The target was TsaE, a tRNA threonylcarbamoyladenosine biosynthesis protein from a Rhodospirillaceae bacterium: MIELPDEAATCTFAACLASEAVAGDIIGLSGNLGVGKTVFARAFIRTLTRPDEVVPSPTFTLMQHYDSPRLAVYHYDLYRVESDNEVEELGFDDAMANAVSLIEWPERASVPQTEQRLDILIKEVYGACAEKRHLKINVGEGWSKRFQSILAVFEATAND

The starting design was a minibinder of 64 residues: SMSLEEKVRLFRELIEEARRHYPRIDRETLRLYAEDLEKHADDSEMLDYYIEKLRDAMEQYPPQ

Predicted starting complex, target first:
Amino acid sequence: MIELPDEAATCTFAACLASEAVAGDIIGLSGNLGVGKTVFARAFIRTLTRPDEVVPSPTFTLMQHYDSPRLAVYHYDLYRVESDNEVEELGFDDAMANAVSLIEWPERASVPQTEQRLDILIKEVYGACAEKRHLKINVGEGWSKRFQSILAVFEATAND
Amino acid sequence: SMSLEEKVRLFRELIEEARRHYPRIDRETLRLYAEDLEKHADDSEMLDYYIEKLRDAMEQYPPQ
């Protein structure tokens, strides 16, 4: 479990994760409405593209593509998904070959289970300040070493 | 907590404010919000989701 004391820490962790991401990675973001999934996704994408990238959740399109010099990002929001047919049309196979897939509400669909999967549950902390979060992370085998590096960089950056 | 009727009213007001004062928010997206409001006016969770997403978009695109 990782503690995020405020929104700045949430953005810092997302940036650390983005810095280690590679093509084929699938990152699931779960948690209640308003918990910070889109804040996380925006910080992740801005690390790869540019600081002022406009990143709304792809509410009606279900997916938005972001190109960058090192790594493209497919940003999904599956909240509105009602059927498996909608998921098949998203083209996860093509995204997995060329980009990192960043998926809000991954539990709404049959998202591929691979060694490059990392799943983050973002939780509010009862009785704490409104921006405090806890992360519960399921780390796929292909992330094992990178995740250790992410934690080390995050702790060094958060203590500045 | 907000009633269903209060959420519908809030969402309508947000759509109208976005239409009038947030020119960078995609017009087709605002049209789809208005259309889906009529389809999901009795779905409290969907309204909460839409209100959150529209407010986030308004934060990303300051008004003019």

The site consisted mostly of target loops, which presented the nonpolar surfaces of Leu33, Val54, Pro56, Phe60 and Tyr79. Among them lay the target's charged groups: Arg80 in a loop, Arg42 and Arg46 on a helix, and Asp77 and Glu104 on strands. The binder faced this mixed surface with its second and third helices.

All structures and binding effects described here were computed, and none was measured. Each variant was made from and compared with the reference, the best design up to that point.

The first variant had lysine in place of Leu32, phenylalanine in place of Tyr49, serine in place of Asp56 and methionine in place of Gln60. It gave a large predicted loss. In the reference, Tyr49 hydrogen-bonded to target Asp77, while Asp56 and Gln60 engaged target Arg42. Phenylalanine lacks the hydroxyl and serine the charge, so weaker polar pairing was a plausible cause, although the variant could not be placed reliably on the target.

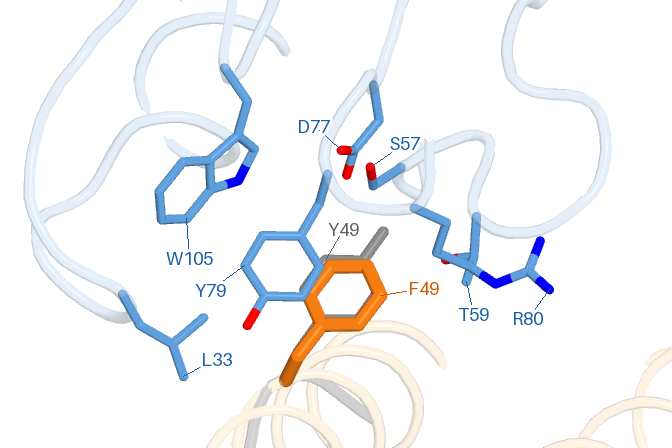
Phenylalanine in place of Tyr49, laid onto the reference pose near target Asp77 and Tyr79, with the old side chain gray, the new one orange and target residues blue. Here and below, any dashes link polar atoms that lie close in one sampled model; some don't hold up in repeat predictions, and the text doesn't count them.

Phenylalanine in place of Tyr33, asparagine in place of both Tyr50 and Lys53, and arginine in place of Gln60 were computed to be strongly unfavorable. No dependable complex emerged. Lys53, on helix 3, had formed salt bridges with target Asp77 and Glu104, which a short neutral amide could not reproduce. The new arginine may also have been repelled by target Arg42 and Arg46.

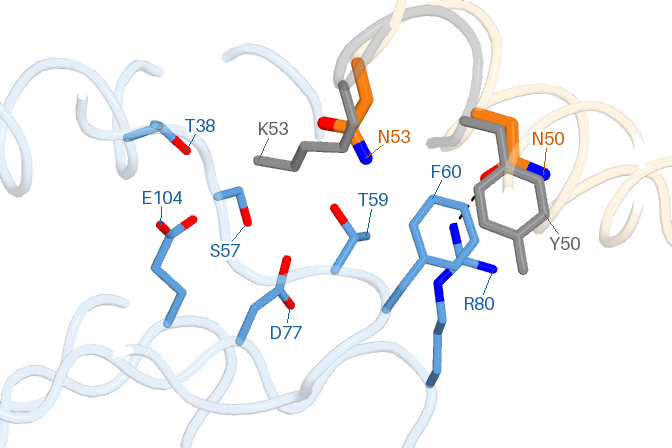
Asparagine in place of Tyr50 and Lys53, with target Phe60, Asp77, Arg80 and Glu104.

A variant with isoleucine in place of both Asp36 and Tyr61, tryptophan in place of Met46 and glutamine in place of Tyr50 showed a large predicted loss. Its binding geometry was uncertain. Asp36 had paired with the charge of target Arg80, Met46 had rested against that arginine, and Tyr50 had hydrogen-bonded to it, so the replacements probably disturbed its surroundings from several sides.

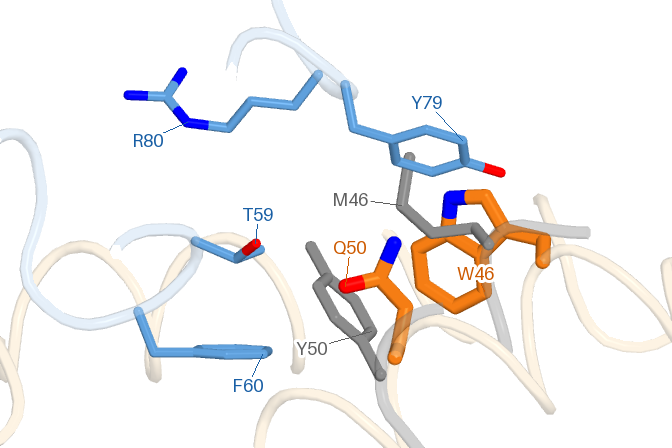
Glutamine in place of Tyr50 and tryptophan in place of Met46, with target Phe60, Tyr79 and Arg80.

Valine in place of Met46 with histidine in place of Tyr49 was computed to be unfavorable. Both original helix 3 residues had lain against target Tyr79 and Arg80. The smaller side chains may have fallen short of that loop, but the model was too uncertain to show it.

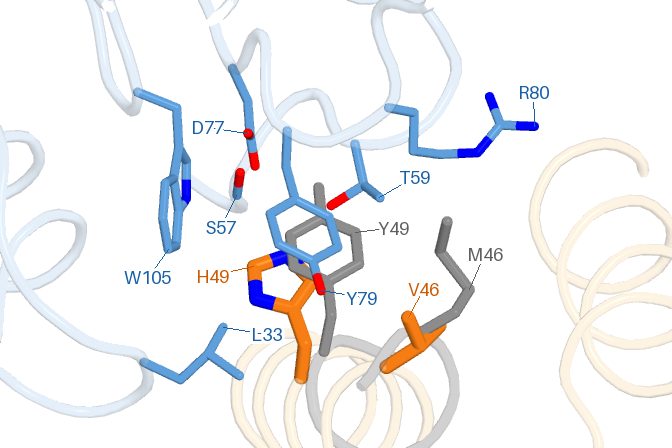
Histidine in place of Tyr49 and valine in place of Met46, with target Asp77, Tyr79 and Arg80.

Threonine in place of Asp48 and serine in place of Lys53 brought a predicted loss. Asp48 had only grazed target Leu33, whereas Lys53 had bonded to target Thr38, Asp77 and Glu104. Serine made a hydrogen bond to target Thr59 instead. Nearby, Tyr49 gained a hydrogen bond to target Trp105, but it and Met46 lost contact with target Arg80. The new neutral bonds apparently did not make up for the missing charge and packing.

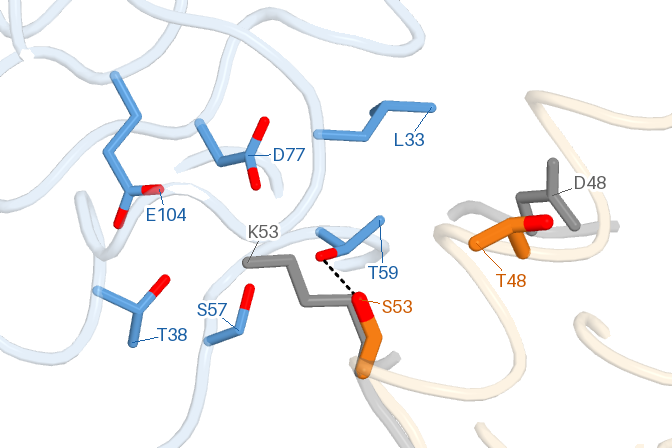
Serine in place of Lys53 and threonine in place of Asp48, with target Leu33, Thr59, Asp77 and Glu104.

The next variant combined phenylalanine in place of both Leu32 and Glu45, histidine in place of Tyr33 and leucine in place of Tyr61. The predicted loss was large. Leu32 and Tyr33 had met target Phe60, Glu45 had made a backbone hydrogen bond to target Tyr79, and Tyr61 had touched target Val54. With such scattered changes and no trustworthy structure, the cause could not be located.

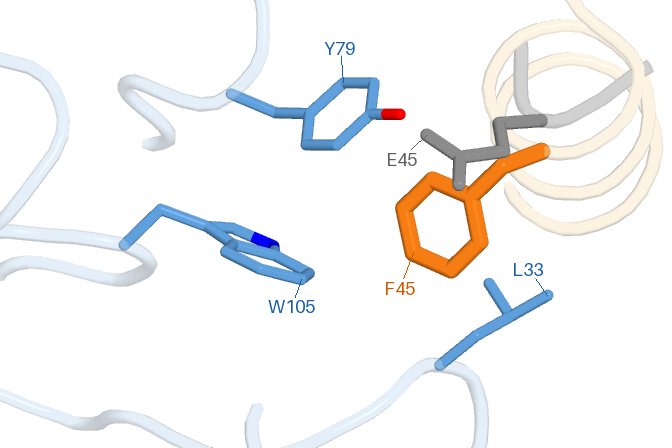
Phenylalanine in place of Glu45, with target Leu33, Tyr79 and Trp105.

Isoleucine in place of Thr29, histidine in place of Leu32, asparagine in place of Asp56 and leucine in place of Gln60 were computed to be unfavorable. The first two altered the face of helix 2 that met target Phe60, and the others removed a charge and a hydrogen-bonding group beside target Arg42. Either change could have mattered, and the binder's position remained unresolved.

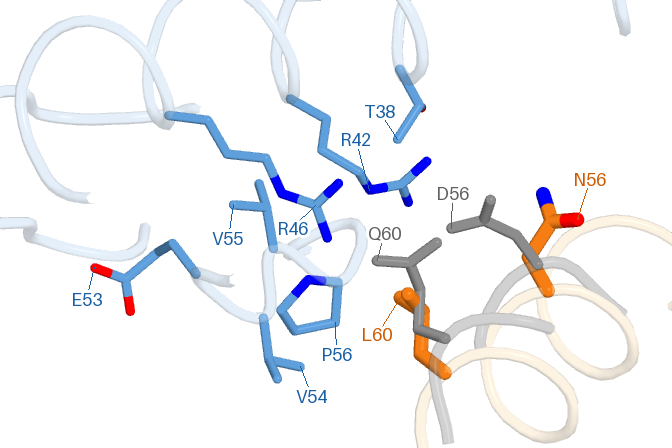
Leucine in place of Gln60 and asparagine in place of Asp56, with target Arg42, Arg46 and Val54.

Tryptophan in place of Thr29, tyrosine in place of Glu45, lysine in place of Tyr49 and leucine in place of Glu52 produced a large predicted loss. Lysine could in principle pair with target Asp77, but it lacks the broad ring that had also contacted target Leu33, Thr59, Tyr79 and Arg80. Without a reliable complex, that explanation stayed tentative.

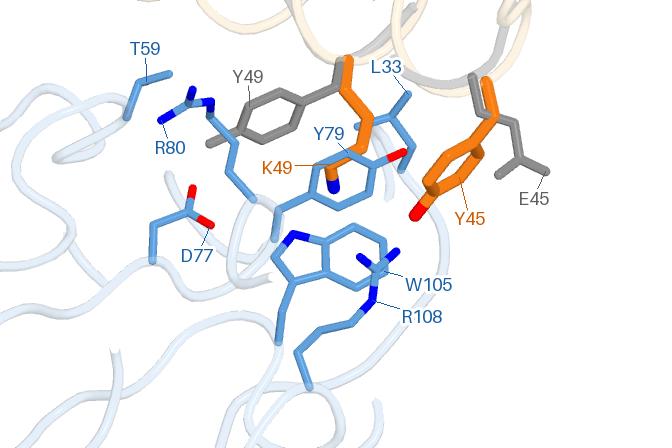
Lysine in place of Tyr49 and tyrosine in place of Glu45, laid onto the reference pose near target Asp77, Tyr79 and Trp105.

Phenylalanine in place of Asp36 with isoleucine in place of Tyr49 was computed to be strongly unfavorable. No convincing arrangement was found. Neither hydrocarbon side chain could preserve the earlier polar links, from Asp36 to target Arg80 and from Tyr49 to target Asp77, which may have left those target charges poorly satisfied.

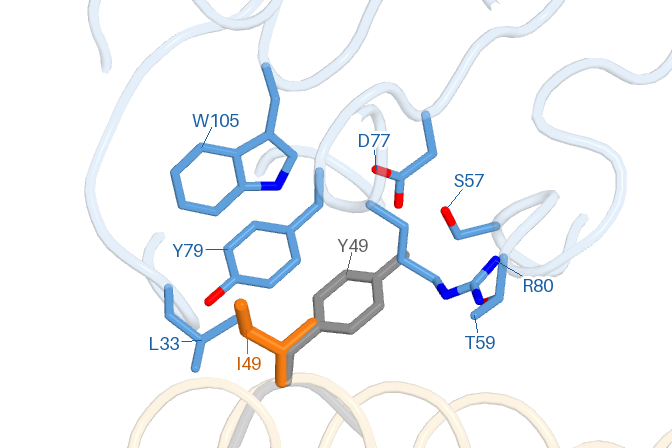
Isoleucine in place of Tyr49, laid onto the reference pose near target Thr59, Asp77 and Tyr79.

With isoleucine in place of Glu52 and tryptophan in place of Gln60, the result was a predicted loss. Glu52 had hydrogen-bonded to the backbone of target Gly34, and Gln60 to target Arg42 and Arg46. Neither new side chain was suited to accepting such bonds, though their contacts could not be modelled with confidence.

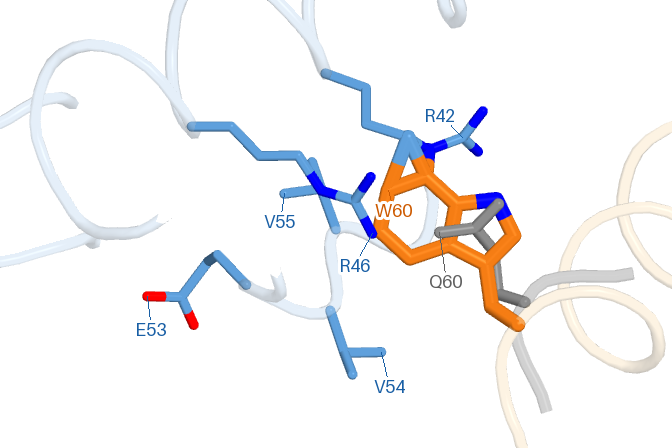
Tryptophan in place of Gln60, with target Arg42, Arg46 and Val54.

Arginine in place of Glu45 and phenylalanine in place of Gln60 were computed to be unfavorable. Position 45 kept its backbone hydrogen bond to target Tyr79 despite the reversed charge. The new phenylalanine lay against target Arg42 and Val54 but gave up glutamine's hydrogen bonds to the arginines, suggesting that packing alone was a poor exchange there.

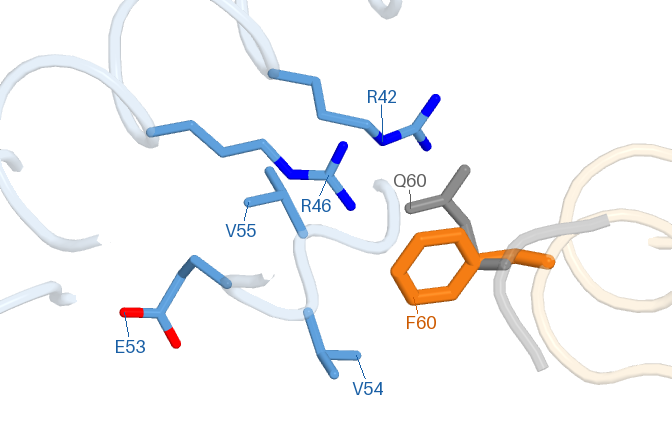
Phenylalanine in place of Gln60, with target Arg42, Arg46 and Val54.

Asparagine in place of Leu32 and aspartate in place of Glu45 brought a predicted gain, and this variant became the reference. Asn32 rested on target Phe60 as leucine had, and the shorter acid at position 45 retained the backbone bond to target Tyr79. These unchanged contacts did not explain the improvement.

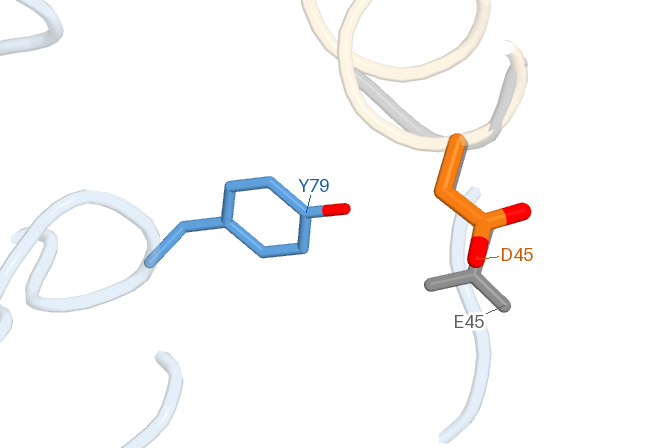
Aspartate in place of Glu45, with target Tyr79.

Glutamine in place of Arg55 with tyrosine in place of Ala57 was computed to be favorable, and both replacements were carried forward. Neither helix 3 position had made a lasting contact before. Gln55 still made none, but Tyr57 reached target Pro56. Binder Gln60 also gained contact with target Val55, and Lys53 took over from Tyr50 against target Thr59. Aromatic rings pack well on proline, making Tyr57 the likelier contributor, although it was not tested alone.

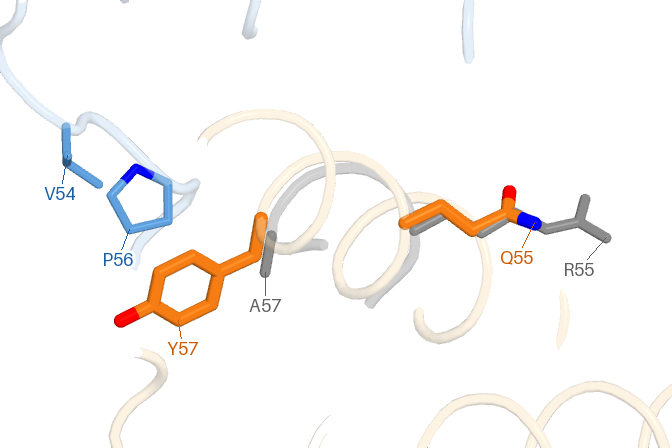
Tyrosine in place of Ala57 and glutamine in place of Arg55, with target Val54 and Pro56.

Leucine in place of both Asp45 and Glu52 was computed to be about neutral, and the reference was retained. Position 45 only brushed target Tyr79 with either side chain. Glu52 in this reference leaned on target Leu33 without its earlier hydrogen bond, a role that leucine could apparently fill. An added contact between Tyr57 and target Val54 brought no clear net benefit.

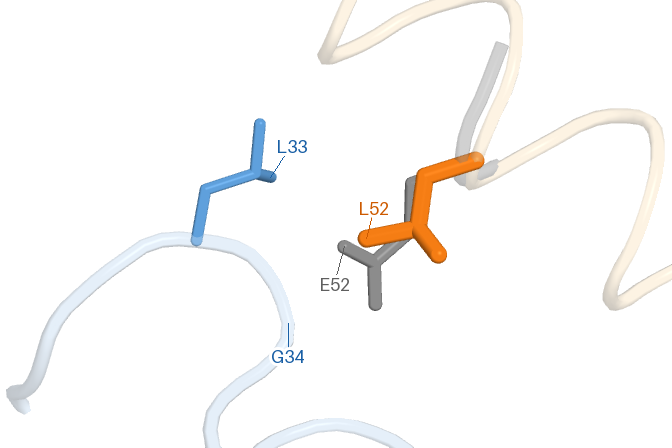
Leucine in place of Glu52, with target Leu33 and Gly34.

Alanine in place of Leu4, glutamate in place of both Asp45 and Gln60, and leucine in place of Tyr57 gave a predicted loss. Position 4 lay outside the interface, Glu45 regained the backbone bond to target Tyr79, and Leu57 still touched target Pro56. Glu60 formed salt bridges with target Arg42 and Arg46 but lost glutamine's hydrogen bond to the backbone of target Val55. That lost bond, the missing ring or altered packing of helix 1 may have outweighed the new charge pairs.

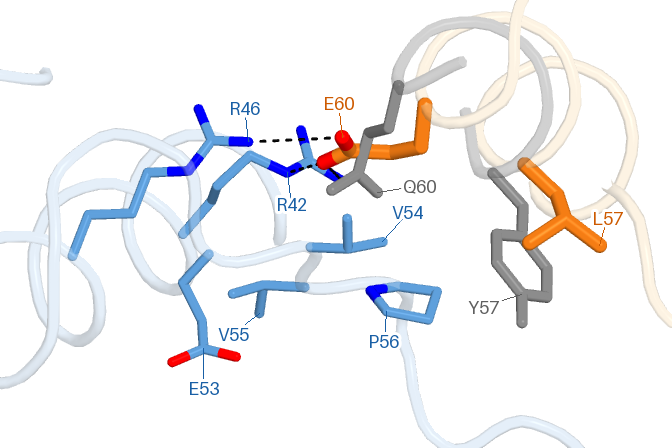
Glutamate in place of Gln60 and leucine in place of Tyr57, with target Arg42, Arg46, Val55 and Pro56.

Leucine in place of Tyr33 and glutamate in place of Tyr57 were computed to be strongly unfavorable. The leucine kept contact with target Phe60, but Glu57 scarcely reached target Pro56, a nonpolar surface probably ill suited to a carboxylate. The interface also shifted elsewhere: Asn32 left target Phe60, Met46 left target Tyr79, and Tyr49 exchanged contact with target Arg80 for target Trp105.

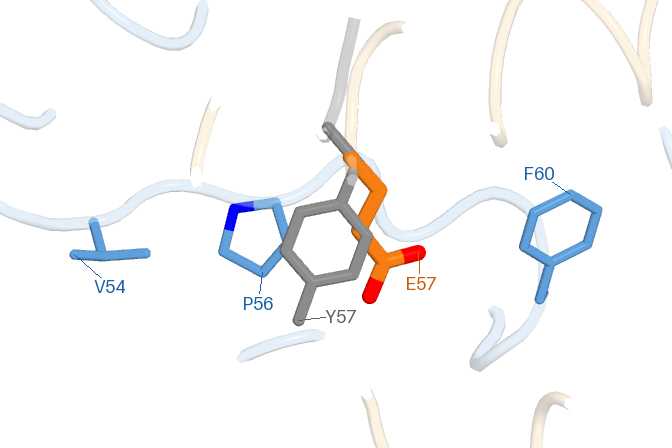
Glutamate in place of Tyr57, with target Val54, Pro56 and Phe60.

Phenylalanine in place of Tyr33 with tyrosine in place of Gln60 led to a predicted loss. Phe33 still met target Phe60. Tyr60 hydrogen-bonded to target Arg42 but lacked glutamine's contacts with target Val54 and Val55. Meanwhile, Lys53 switched its salt bridge from target Glu104 to Asp77, and Tyr57 bonded to the backbone of target Ser57. A poorer fit at position 60 was plausible, although the hydroxyl removed from position 33 could also have mattered.

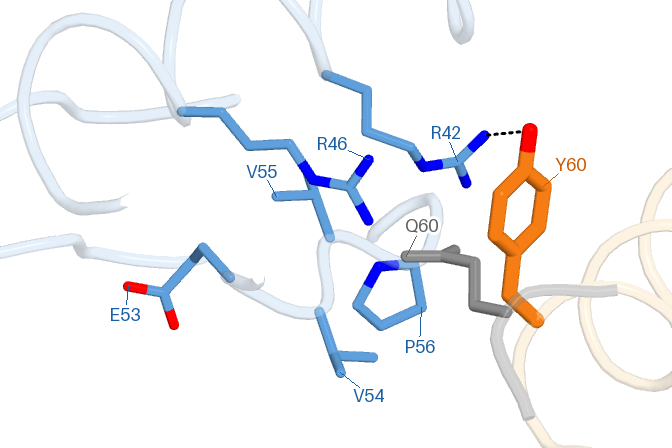
Tyrosine in place of Gln60, with target Arg42, Val54 and Val55.

Tryptophan in place of Tyr49 and leucine in place of Tyr50 resulted in a large predicted loss. Trp49 preserved most of the packing but lost the hydrogen bond to target Asp77 and contact with target Arg80. Leu50 only skimmed that arginine, where tyrosine had hydrogen-bonded, and both it and Thr29 were out of contact with target Phe60. This region seemed to prefer a ring and a hydroxyl on the same side chain.

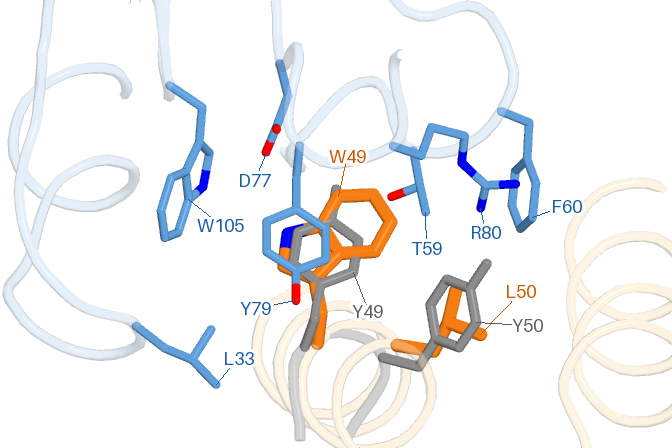
Tryptophan in place of Tyr49 and leucine in place of Tyr50, with target Phe60, Asp77, Tyr79 and Arg80.

Serine in place of Glu13, aspartate in place of Glu16, tyrosine in place of His40 and leucine in place of Tyr61 were computed to be favorable, giving a new reference. The first three, on helices 1 and 2, had no persistent target contact before or after. Leu61, in the terminal loop, met target Val54 as tyrosine had. Tyr57 now joined it there, Tyr50 displaced Lys53 against target Thr59, and Lys53 hydrogen-bonded to target Ser57. The predicted gain may have reflected this resettling, but could not be assigned to any one replacement.

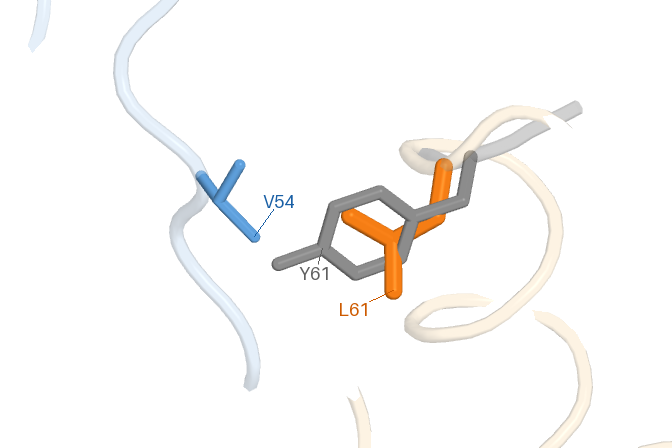
Leucine in place of Tyr61, with target Val54.

This variant was the best overall, with a confidently modelled interface and a large predicted gain over the start. It carried Ser13, Asp16, Asn32, Tyr40, Asp45, Gln55, Tyr57 and Leu61: SMSLEEKVRLFRSLIDEARRHYPRIDRETLRNYAEDLEKYADDSDMLDYYIEKLQDYMEQLPPQ

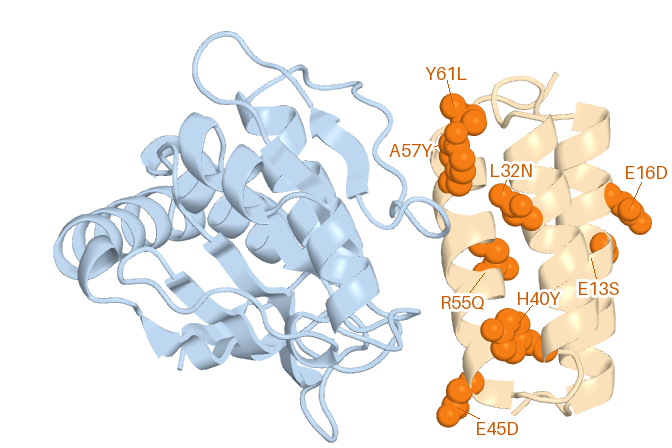
The final complex, with the target pale blue, the binder pale orange and the side chains that differ from the start as orange spheres.

Because replacements always came in groups, the preferences of single positions remained inferences. The predictions favored an interface centered on binder helix 3. Tyrosines at 49 and 50 supplied rings for the target's loops and hydrogen bonds for its Asp77 and Arg80, while lysine at 53 offered a long, positive side chain to target Glu104. Aspartates at binder positions 36 and 56 matched target Arg80 and Arg42, respectively.

Around that center, the favored binder had an aromatic ring at 57 over target Val54 and Pro56, glutamine at 60 to bond with the backbone of target Val55, and a nonpolar side chain at 61 against target Val54. Asn32 and Tyr33 covered target Phe60, and Met46 met target Tyr79. Binder positions 45 and 52 appeared more tolerant, accepting leucine together with little predicted change. The predictions argued against replacing either central tyrosine, shortening Lys53 to a neutral residue, removing the acids facing the target's arginines, placing a carboxylate at 57, or exchanging Gln60 for an aromatic, aliphatic or charged side chain.